# A nanobody against a UspA-family universal stress protein

The nanobody covers a mostly helical surface where aromatic and aliphatic side chains lie beside polar groups and a run of glutamates. This surface belongs to our target, a nucleotide-binding universal stress protein of the UspA family from Bacillaceae.

Target sequence: MKKKYLVPVDGSDHSLRALEYAIEHAKETGSGILLVHVQPEYNTHNIRRFITKEQIKEYQQEMAEEAFRATEPLLAQSDVPAEKVMLTGIASDEICRLARTEKVKGIIMGSRGLGRVKGSVLGSISYSVLHTADVPVTVVP

Starting nanobody: QLQLVESGGGLVQAGGSMRLSCAASRNIDNYIIGWHRQAPGKQRELVAKIVFKFTDYADSVKGRFTISRDNTKNTVYLQMNSLKVEDTAVYYCAAVGFDTDALYWGQGTQVTVSS

The predicted pose of the binder on its target:
């Protein structure tokens, strides 16, 4: 069975550099890539007063499409097989759960995402994945 | 803290038009923005909202009102056409942050439609 590397993406420069590294590593090992984007549930009091569950899903889908679209230039330059998965939930939990269920070789991710990280070399998601994952985790600066 | 300031209200004849503005004190890209109104003796109701690139309207204003956004000015507009006496209300701008779930209201602007 051909193994895959799991690559979380959010459209940030950090996630795209991590993808670039993952493509090169997958070429060297004959592996595939599984891209994942995780959106929050947005199941909070004030958000629900303004928008329906259907509109939340449309927003989540648009954000995921944007994140995946950002990966297309890198993927187009490579023969490495890539699959895309969108999930909803707590990002670190969903990333680690997907890694287990897909039996991935490892997780390759950026040190930070779109969020602001003051005085830290690791974003909150990469920090949590490092502490939770059952597989090797590579953090790309 | 996000501050919202409405402007553009006033007196208008039925069948007329009016444009309301909601100026935000900071960038509004990650906010749900809506216009609500409250007529005398009634509950506040959602009139229009803009979420990302999607817009939605109360049935009572569809085809007559248009919400739009200018991100370079951090401003949301409500264009109101074919105004009716029943559109008379105080109009409020509201914003909800996607990452904070914090709700912010403006002070409101009076719209009065005379027959």
């Amino acid at each position: 069975m051909k193994k895959k590397y799991l690559v979380p993406v959010d459209g940030s420069d950090h996630s795209l550099r991590a993808l670039e590294y993952a493509i090169e590593h997958a070429k060297e090992t004959g592996s595939g890539i599984l891209l994942v984007h995780v959106q929050p549930e947005y199941n909070t009091h004030n958000i629900r007063r303004f928008i329906t569950k259907e509109q939340i899903k449309e927003y989540q889908q648009e954000m995921a499409e944007e994140a995946f679209r950002a990966t297309e230039p890198l993927l187009a330059q490579s023969d490495v097989p890539a699959e895309k998965v969108m999930l909803t939930g707590i990002a670190s939990d969903e990333i680690c759960r997907l890694a287990r269920t897909e039996k991935v070789k490892g997780i390759i991710m950026g040190s930070r995402g779109l969020g602001r990280v003051k005085g830290s070399v690791l974003g909150s998601i990469s920090y949590s994945v490092l502490h939770t994952a059952d597989v090797p985790v590579t953090v790309v600066p | 803290q996000l501050q919202l300031v409405e402007s553009g209200g006033g007196l208008v004849q039925a069948g007329g038009s009016m444009r309301l503005s909601c100026a935000a004190s900071r960038n509004i890209d990650n906010y749900i923005i809506g216009w609500h109104r409250q007529a005398p003796g009634k509950q506040r109701e959602l009139v229009a909202k803009i979420v990302f690139k999607f817009t939605d309207y109360a049935d009572s204003v569809k085809g007559r009102f248009t919400i739009s956004r200018d991100n370079t000015k951090n401003t949301v507009y409500l264009q109101m056409n074919s105004l009716k006496v029943e559109d008379t209300a105080v109009y409020y701008c509201a914003a909800v942050g996607f990452d904070t779930d914090a709700l912010y209201w403006g002070q409101g602007t009076q719209v009065t439609v005379s027959s």

All structures here are computed, and effects on binding are judged from those models rather than measured. Each trial mutates the best nanobody so far, called the reference, and is compared with it.

## Trial 1

Q: Binder Asp101, in CDR3, hydrogen-bonds to target Thr44 and the backbone of His45, Asn46 and Ile47. What does D101T do?

A: The modelled interface deteriorates, and no reliable pose emerges. Aspartate probably caps the start of a target helix, where exposed backbone NH groups suit a carboxylate better than neutral threonine.

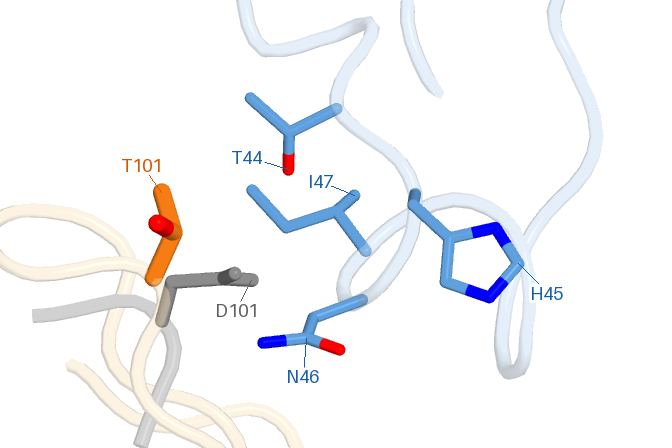
D101T is shown with the old side chain gray, the new one orange, and target Thr44, His45, Asn46 and Ile47 blue. The close-ups each come from a single predicted structure, whose polar contacts are dashed; only those that persist from model to model count as bonds in the text.

## Trial 2

Q: Binder Gly97 only grazes target Ile47. What if G97Q accompanies D101T at the helix start?

A: Predicted binding is weaker, and the nanobody's placement is uncertain. Losing aspartate may be explanation enough, so glutamine's effect is unknown.

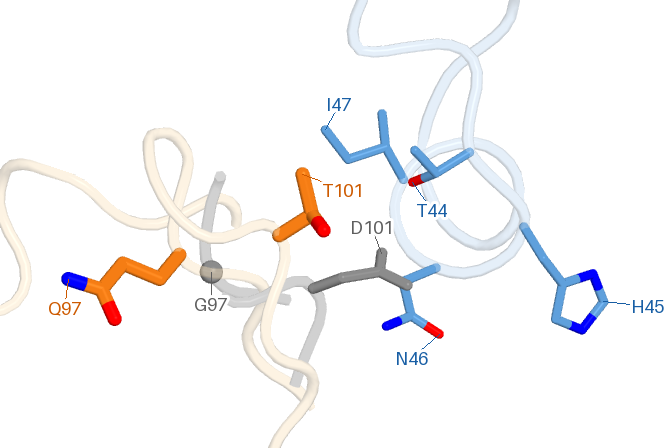
D101T and G97Q appear beside target Thr44, His45, Asn46 and Ile47.

## Trial 3

Q: In CDR2, Lys53 forms a salt bridge with target Glu62, while CDR3's Val96 rests against target Asn46, Ile47 and Phe50. How do K53G and V96L fare?

A: The pair is predicted to bind more weakly, without a dependable pose. Removing the charge or crowding valine's site could be responsible.

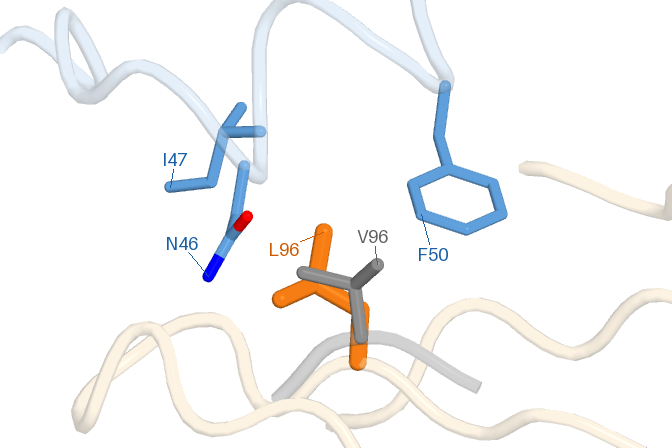
V96L is shown with target Asn46, Ile47 and Phe50.

## Trial 4

Q: CDR2's Lys49 touches target Phe50 and Ile51 and hydrogen-bonds to the Phe50 backbone. What follows from K49I?

A: Predicted binding is about the same, so the reference stays. Isoleucine touches only Phe50, and the pose shifts: binder Val51 gains target Ile51, for example, while binder His36 loses Phe50. Gains and losses may cancel.

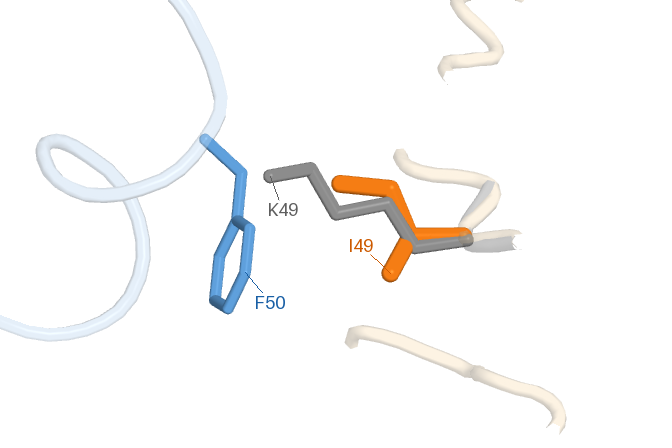
K49I appears beside target Phe50, with the old binder laid onto the new pose.

## Trial 5

Q: Ile32, in CDR1, nestles against target Ile47, Phe50 and Ile51. What happens with I32H?

A: The modelled interface deteriorates, leaving no trustworthy pose. A polar ring probably suits this greasy patch less well than isoleucine does.

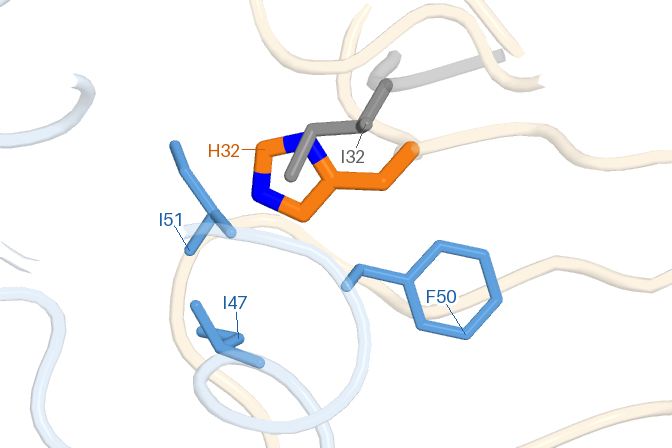
I32H is shown with target Ile47, Phe50 and Ile51.

## Trial 6

Q: CDR1's Gly34 makes no consistent target contact, and CDR2's Phe52 lies against target Tyr59, Glu62 and Met63. What about G34D with F52Y?

A: Weaker binding is predicted, and the complex cannot be modelled with confidence. Aspartate may not fit where glycine sits, but the mutations' effects cannot be separated.

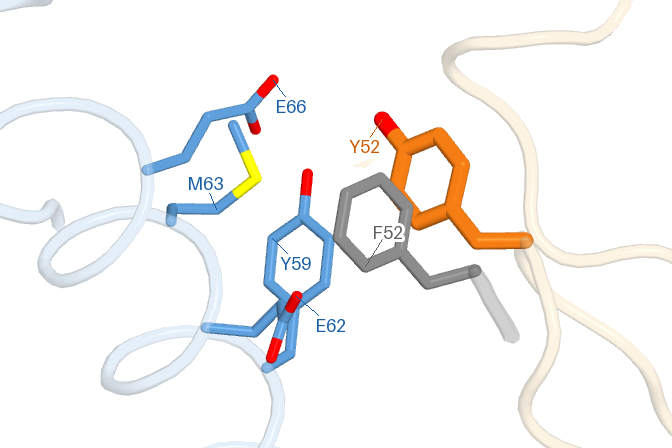
F52Y, with the variant laid onto the earlier pose, appears near target Tyr59, Glu62, Met63 and Glu66.

## Trial 7

Q: What does F52H alone do at that same site against target Tyr59, Glu62 and Met63?

A: The modelled interface improves, and this variant becomes the reference. Histidine keeps those contacts and adds a hydrogen bond to target Glu66, although binder Lys49 loses its packing against Phe50. A compact ring that donates hydrogen bonds seems to suit this acidic stretch.

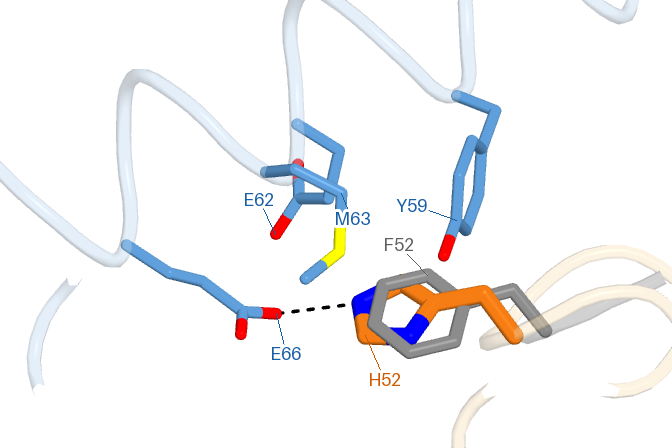
F52H is shown with target Tyr59, Glu62, Met63 and Glu66.

## Trial 8

Q: CDR3's Phe98 now touches target Tyr42, Ile47, Ile51 and Tyr59. How does F98M fare?

A: It is predicted to bind more tightly and is carried forward. Methionine keeps all but Ile51, and binder Phe54 gains contact with target Glu62. A flexible chain may fit more easily between the tyrosines, though the contacts alone do not explain the gain.

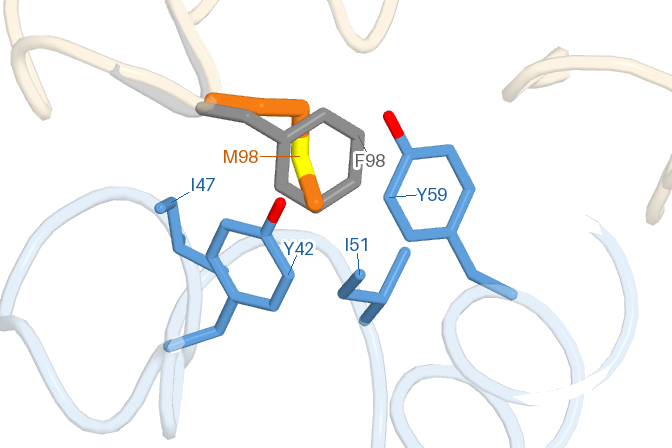
F98M appears among target Tyr42, Ile47, Ile51 and Tyr59.

## Trial 9

Q: Binder His52 hydrogen-bonds to target Glu66, and Asp101 to the target's helix start. What comes of H52R with D101T?

A: The modelled interface deteriorates sharply. Arginine forms salt bridges with target Glu62 and Glu66, but binder Lys53 loses its own. Threonine lacks aspartate's side-chain hydrogen bonds, a likely cost given trial 1, though arginine may contribute too.

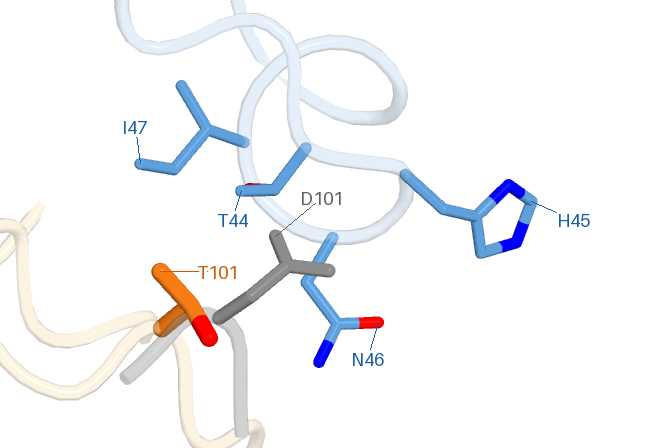
D101T is shown with target Thr44, His45, Asn46 and Ile47.

## Trial 10

Q: Leu103, in CDR3, leans on target Asn46 and Phe50. What does L103W change?

A: Predicted binding holds roughly level, and leucine stays. Tryptophan keeps these contacts and reaches target Arg49, suggesting room for bulk but little reward.

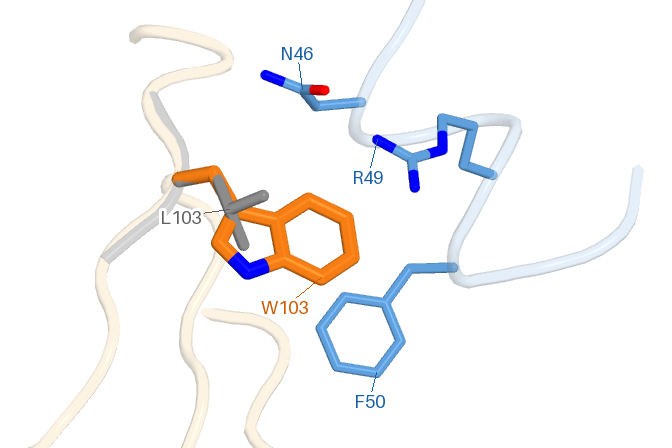
L103W appears beside target Asn46, Arg49 and Phe50.

## Trial 11

Q: Binder Gly97 brushes target Ile47, while Met98 meets target Tyr42, Ile47 and Tyr59. What do G97S and M98L do?

A: The modelled interface is about as good, and the reference stands. Both positions keep their contacts, though binder His52 loses target Glu62. Leucine plausibly fills methionine's hydrophobic role.

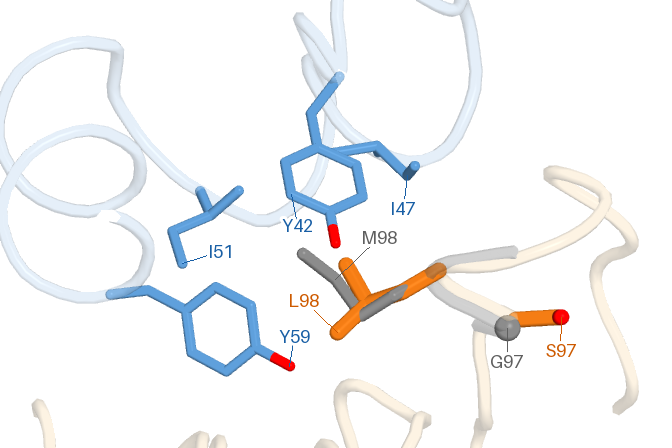
M98L and G97S are shown with target Tyr42, Ile47, Ile51 and Tyr59.

## Trial 12

Q: CDR2's Val51 contacts target Tyr59, and binder Gly97 skims target Ile47. How about V51P with G97A?

A: This variant is predicted to bind more weakly. Proline hardly reaches Tyr59 and alanine only skims Ile47, while binder Ile32 and Phe54 lose target Phe50 and Glu58, respectively. Proline may distort CDR2, but alanine's share is unknown.

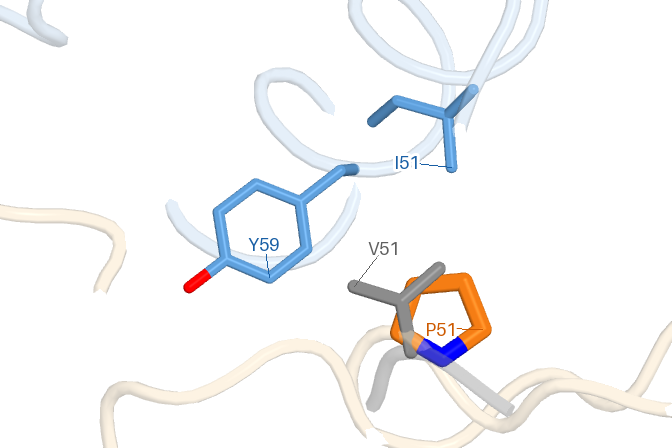
V51P appears beside target Ile51 and Tyr59.

## Trial 13

Q: Binder Val96 touches target Asn46, Ile47 and Phe50, and Met98 touches target Tyr42, Ile47 and Tyr59. What follows from V96Y with M98I?

A: Predicted binding is far weaker, with no credible pose. Tyrosine may overfill valine's site, or branched isoleucine may fit poorly.

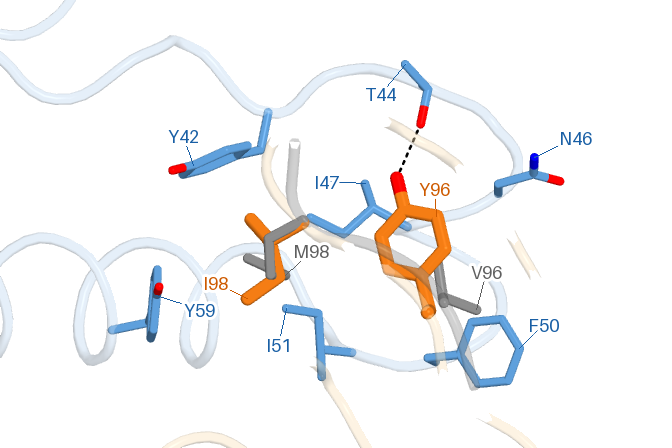
V96Y and M98I are shown with target residues including Tyr42, Ile47, Phe50 and Tyr59.

## Trial 14

Q: Phe54, in CDR2, lies across target Glu58, Tyr59 and Glu62. What does F54P do?

A: The modelled interface deteriorates. Proline makes no lasting contact, and binder His52 loses target Met63 and its hydrogen bond to Glu66. Besides removing a ring, the mutation probably reshapes the loop.

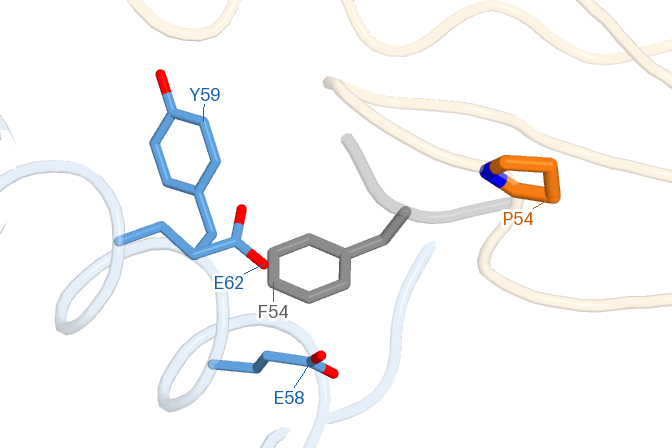
F54P appears beside target Glu58, Tyr59 and Glu62.

## Trial 15

Q: Binder Ile32 sits on target Ile47, Phe50 and Ile51, with binder Gly97 at the edge of Ile47. What happens with I32R and G97P?

A: Much weaker binding is predicted, and the pose is unresolved. A charge on the hydrophobic patch, a constrained CDR3 backbone, or both could explain it.

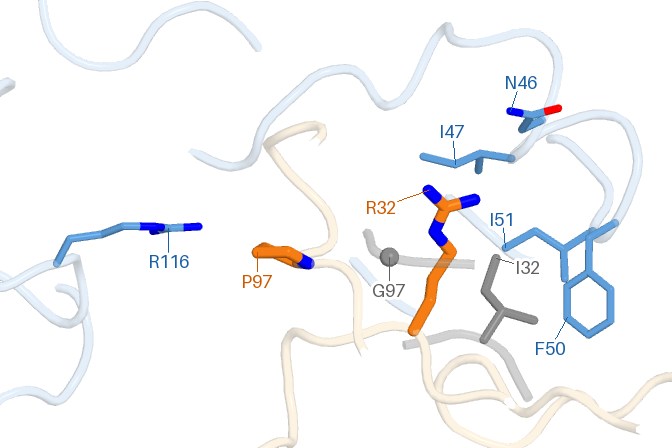
I32R and G97P are shown with target Asn46, Ile47, Phe50, Ile51 and Arg116.

## Trial 16

Q: Return to binder Asp101, bonded to target Thr44 and the adjoining backbone. How does D101L fare?

A: The modelled interface deteriorates. Leucine touches target Tyr42, Thr44 and Ile47 and keeps a backbone hydrogen bond to Asn46, while binder Lys53 loses its salt bridge. Hydrophobic contact apparently cannot replace the carboxylate's bonds.

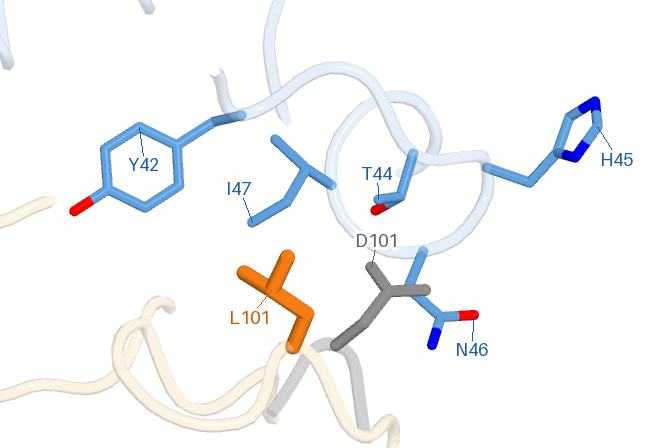
D101L appears among target Tyr42, Thr44, His45, Asn46 and Ile47.

## Trial 17

Q: Binder His52 meets target Tyr59, Glu62, Met63 and Glu66, and Met98 meets target Tyr42, Ile47 and Tyr59. What about H52W with M98A?

A: The pair is predicted to bind far more weakly. Tryptophan touches Tyr42 and Tyr59 without bonding to Glu66, and alanine scarcely reaches Tyr42 and Ile47. Both the lost bond and the lost packing may matter.

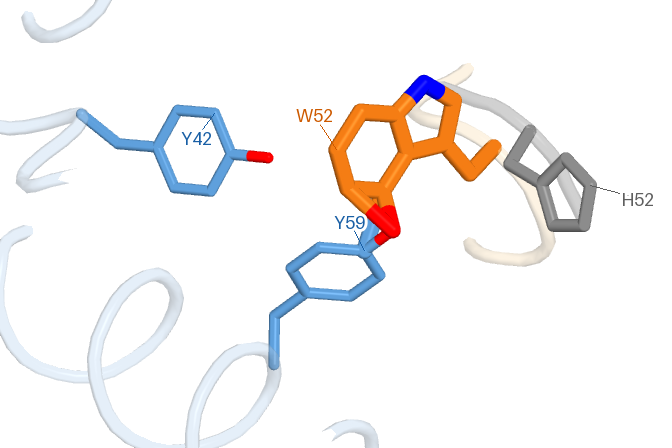
H52W appears with target Tyr42 and Tyr59, the old binder laid onto the new pose.

## Trial 18

Q: Binder Lys49 now touches target Ile51 and hydrogen-bonds to Gln55 and the Phe50 backbone, while binder Phe54 covers target Glu58, Tyr59 and Glu62. What do K49V and F54L do?

A: The modelled interface improves, and both mutations are kept. Valine rests against Phe50 and Ile51, and leucine against Gln55 and Glu58. Binder Asn30 gains a hydrogen bond to target Tyr59, and framework Leu46 reaches Phe50. Snugger packing may outweigh lysine's lost bonds, but neither mutation can be credited alone.

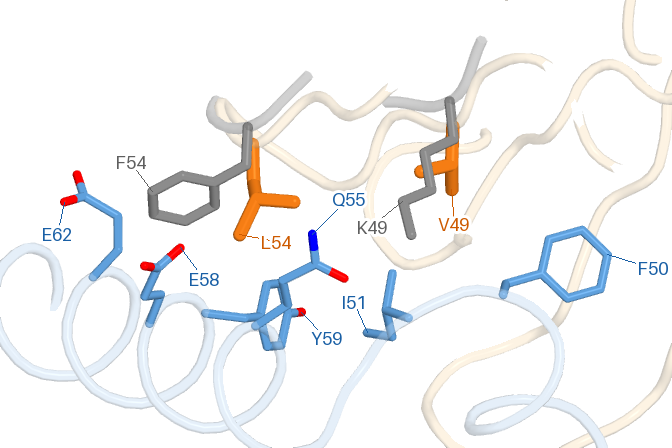
K49V and F54L are shown with target Phe50, Ile51, Gln55, Glu58, Tyr59 and Glu62.

## What this target wants

The best design carries K49V, F52H, F54L and F98M. Its interface is confidently modelled, and it is predicted to bind far more tightly than the start.

Final sequence: QLQLVESGGGLVQAGGSMRLSCAASRNIDNYIIGWHRQAPGKQRELVAVIVHKLTDYADSVKGRFTISRDNTKNTVYLQMNSLKVEDTAVYYCAAVGMDTDALYWGQGTQVTVSS

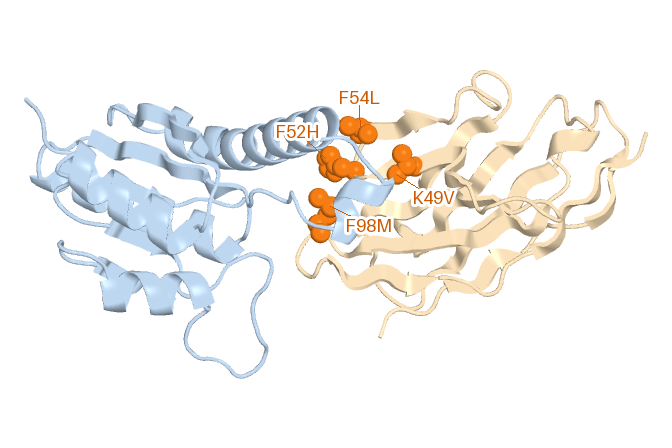
The whole final complex shows the target pale blue, the binder pale orange, and side chains that differ from the start as orange spheres.

The predictions favor aspartate at binder position 101, apparently capping the target helix at His45 to Ile47. Around target Ile47, Phe50 and Ile51, they favor moderately sized hydrophobic side chains, as in binder Ile32, Val49, Val96 and Leu103. Binder Met98 suits the space by target Tyr42 and Tyr59, where leucine also appears tolerated.

Along the target's acidic helix, the favored design pairs binder His52 with Glu66, Lys53 with Glu62 and Asp56 with Gln55, and lays Leu54 against Glu58.

The predictions argue against threonine or leucine at binder position 101, a polar residue at 32 and proline at 54. With less certainty, since these mutations come in pairs, they also discourage extra bulk at 96, alanine at 98, large replacements for His52 and proline at 51 or 97.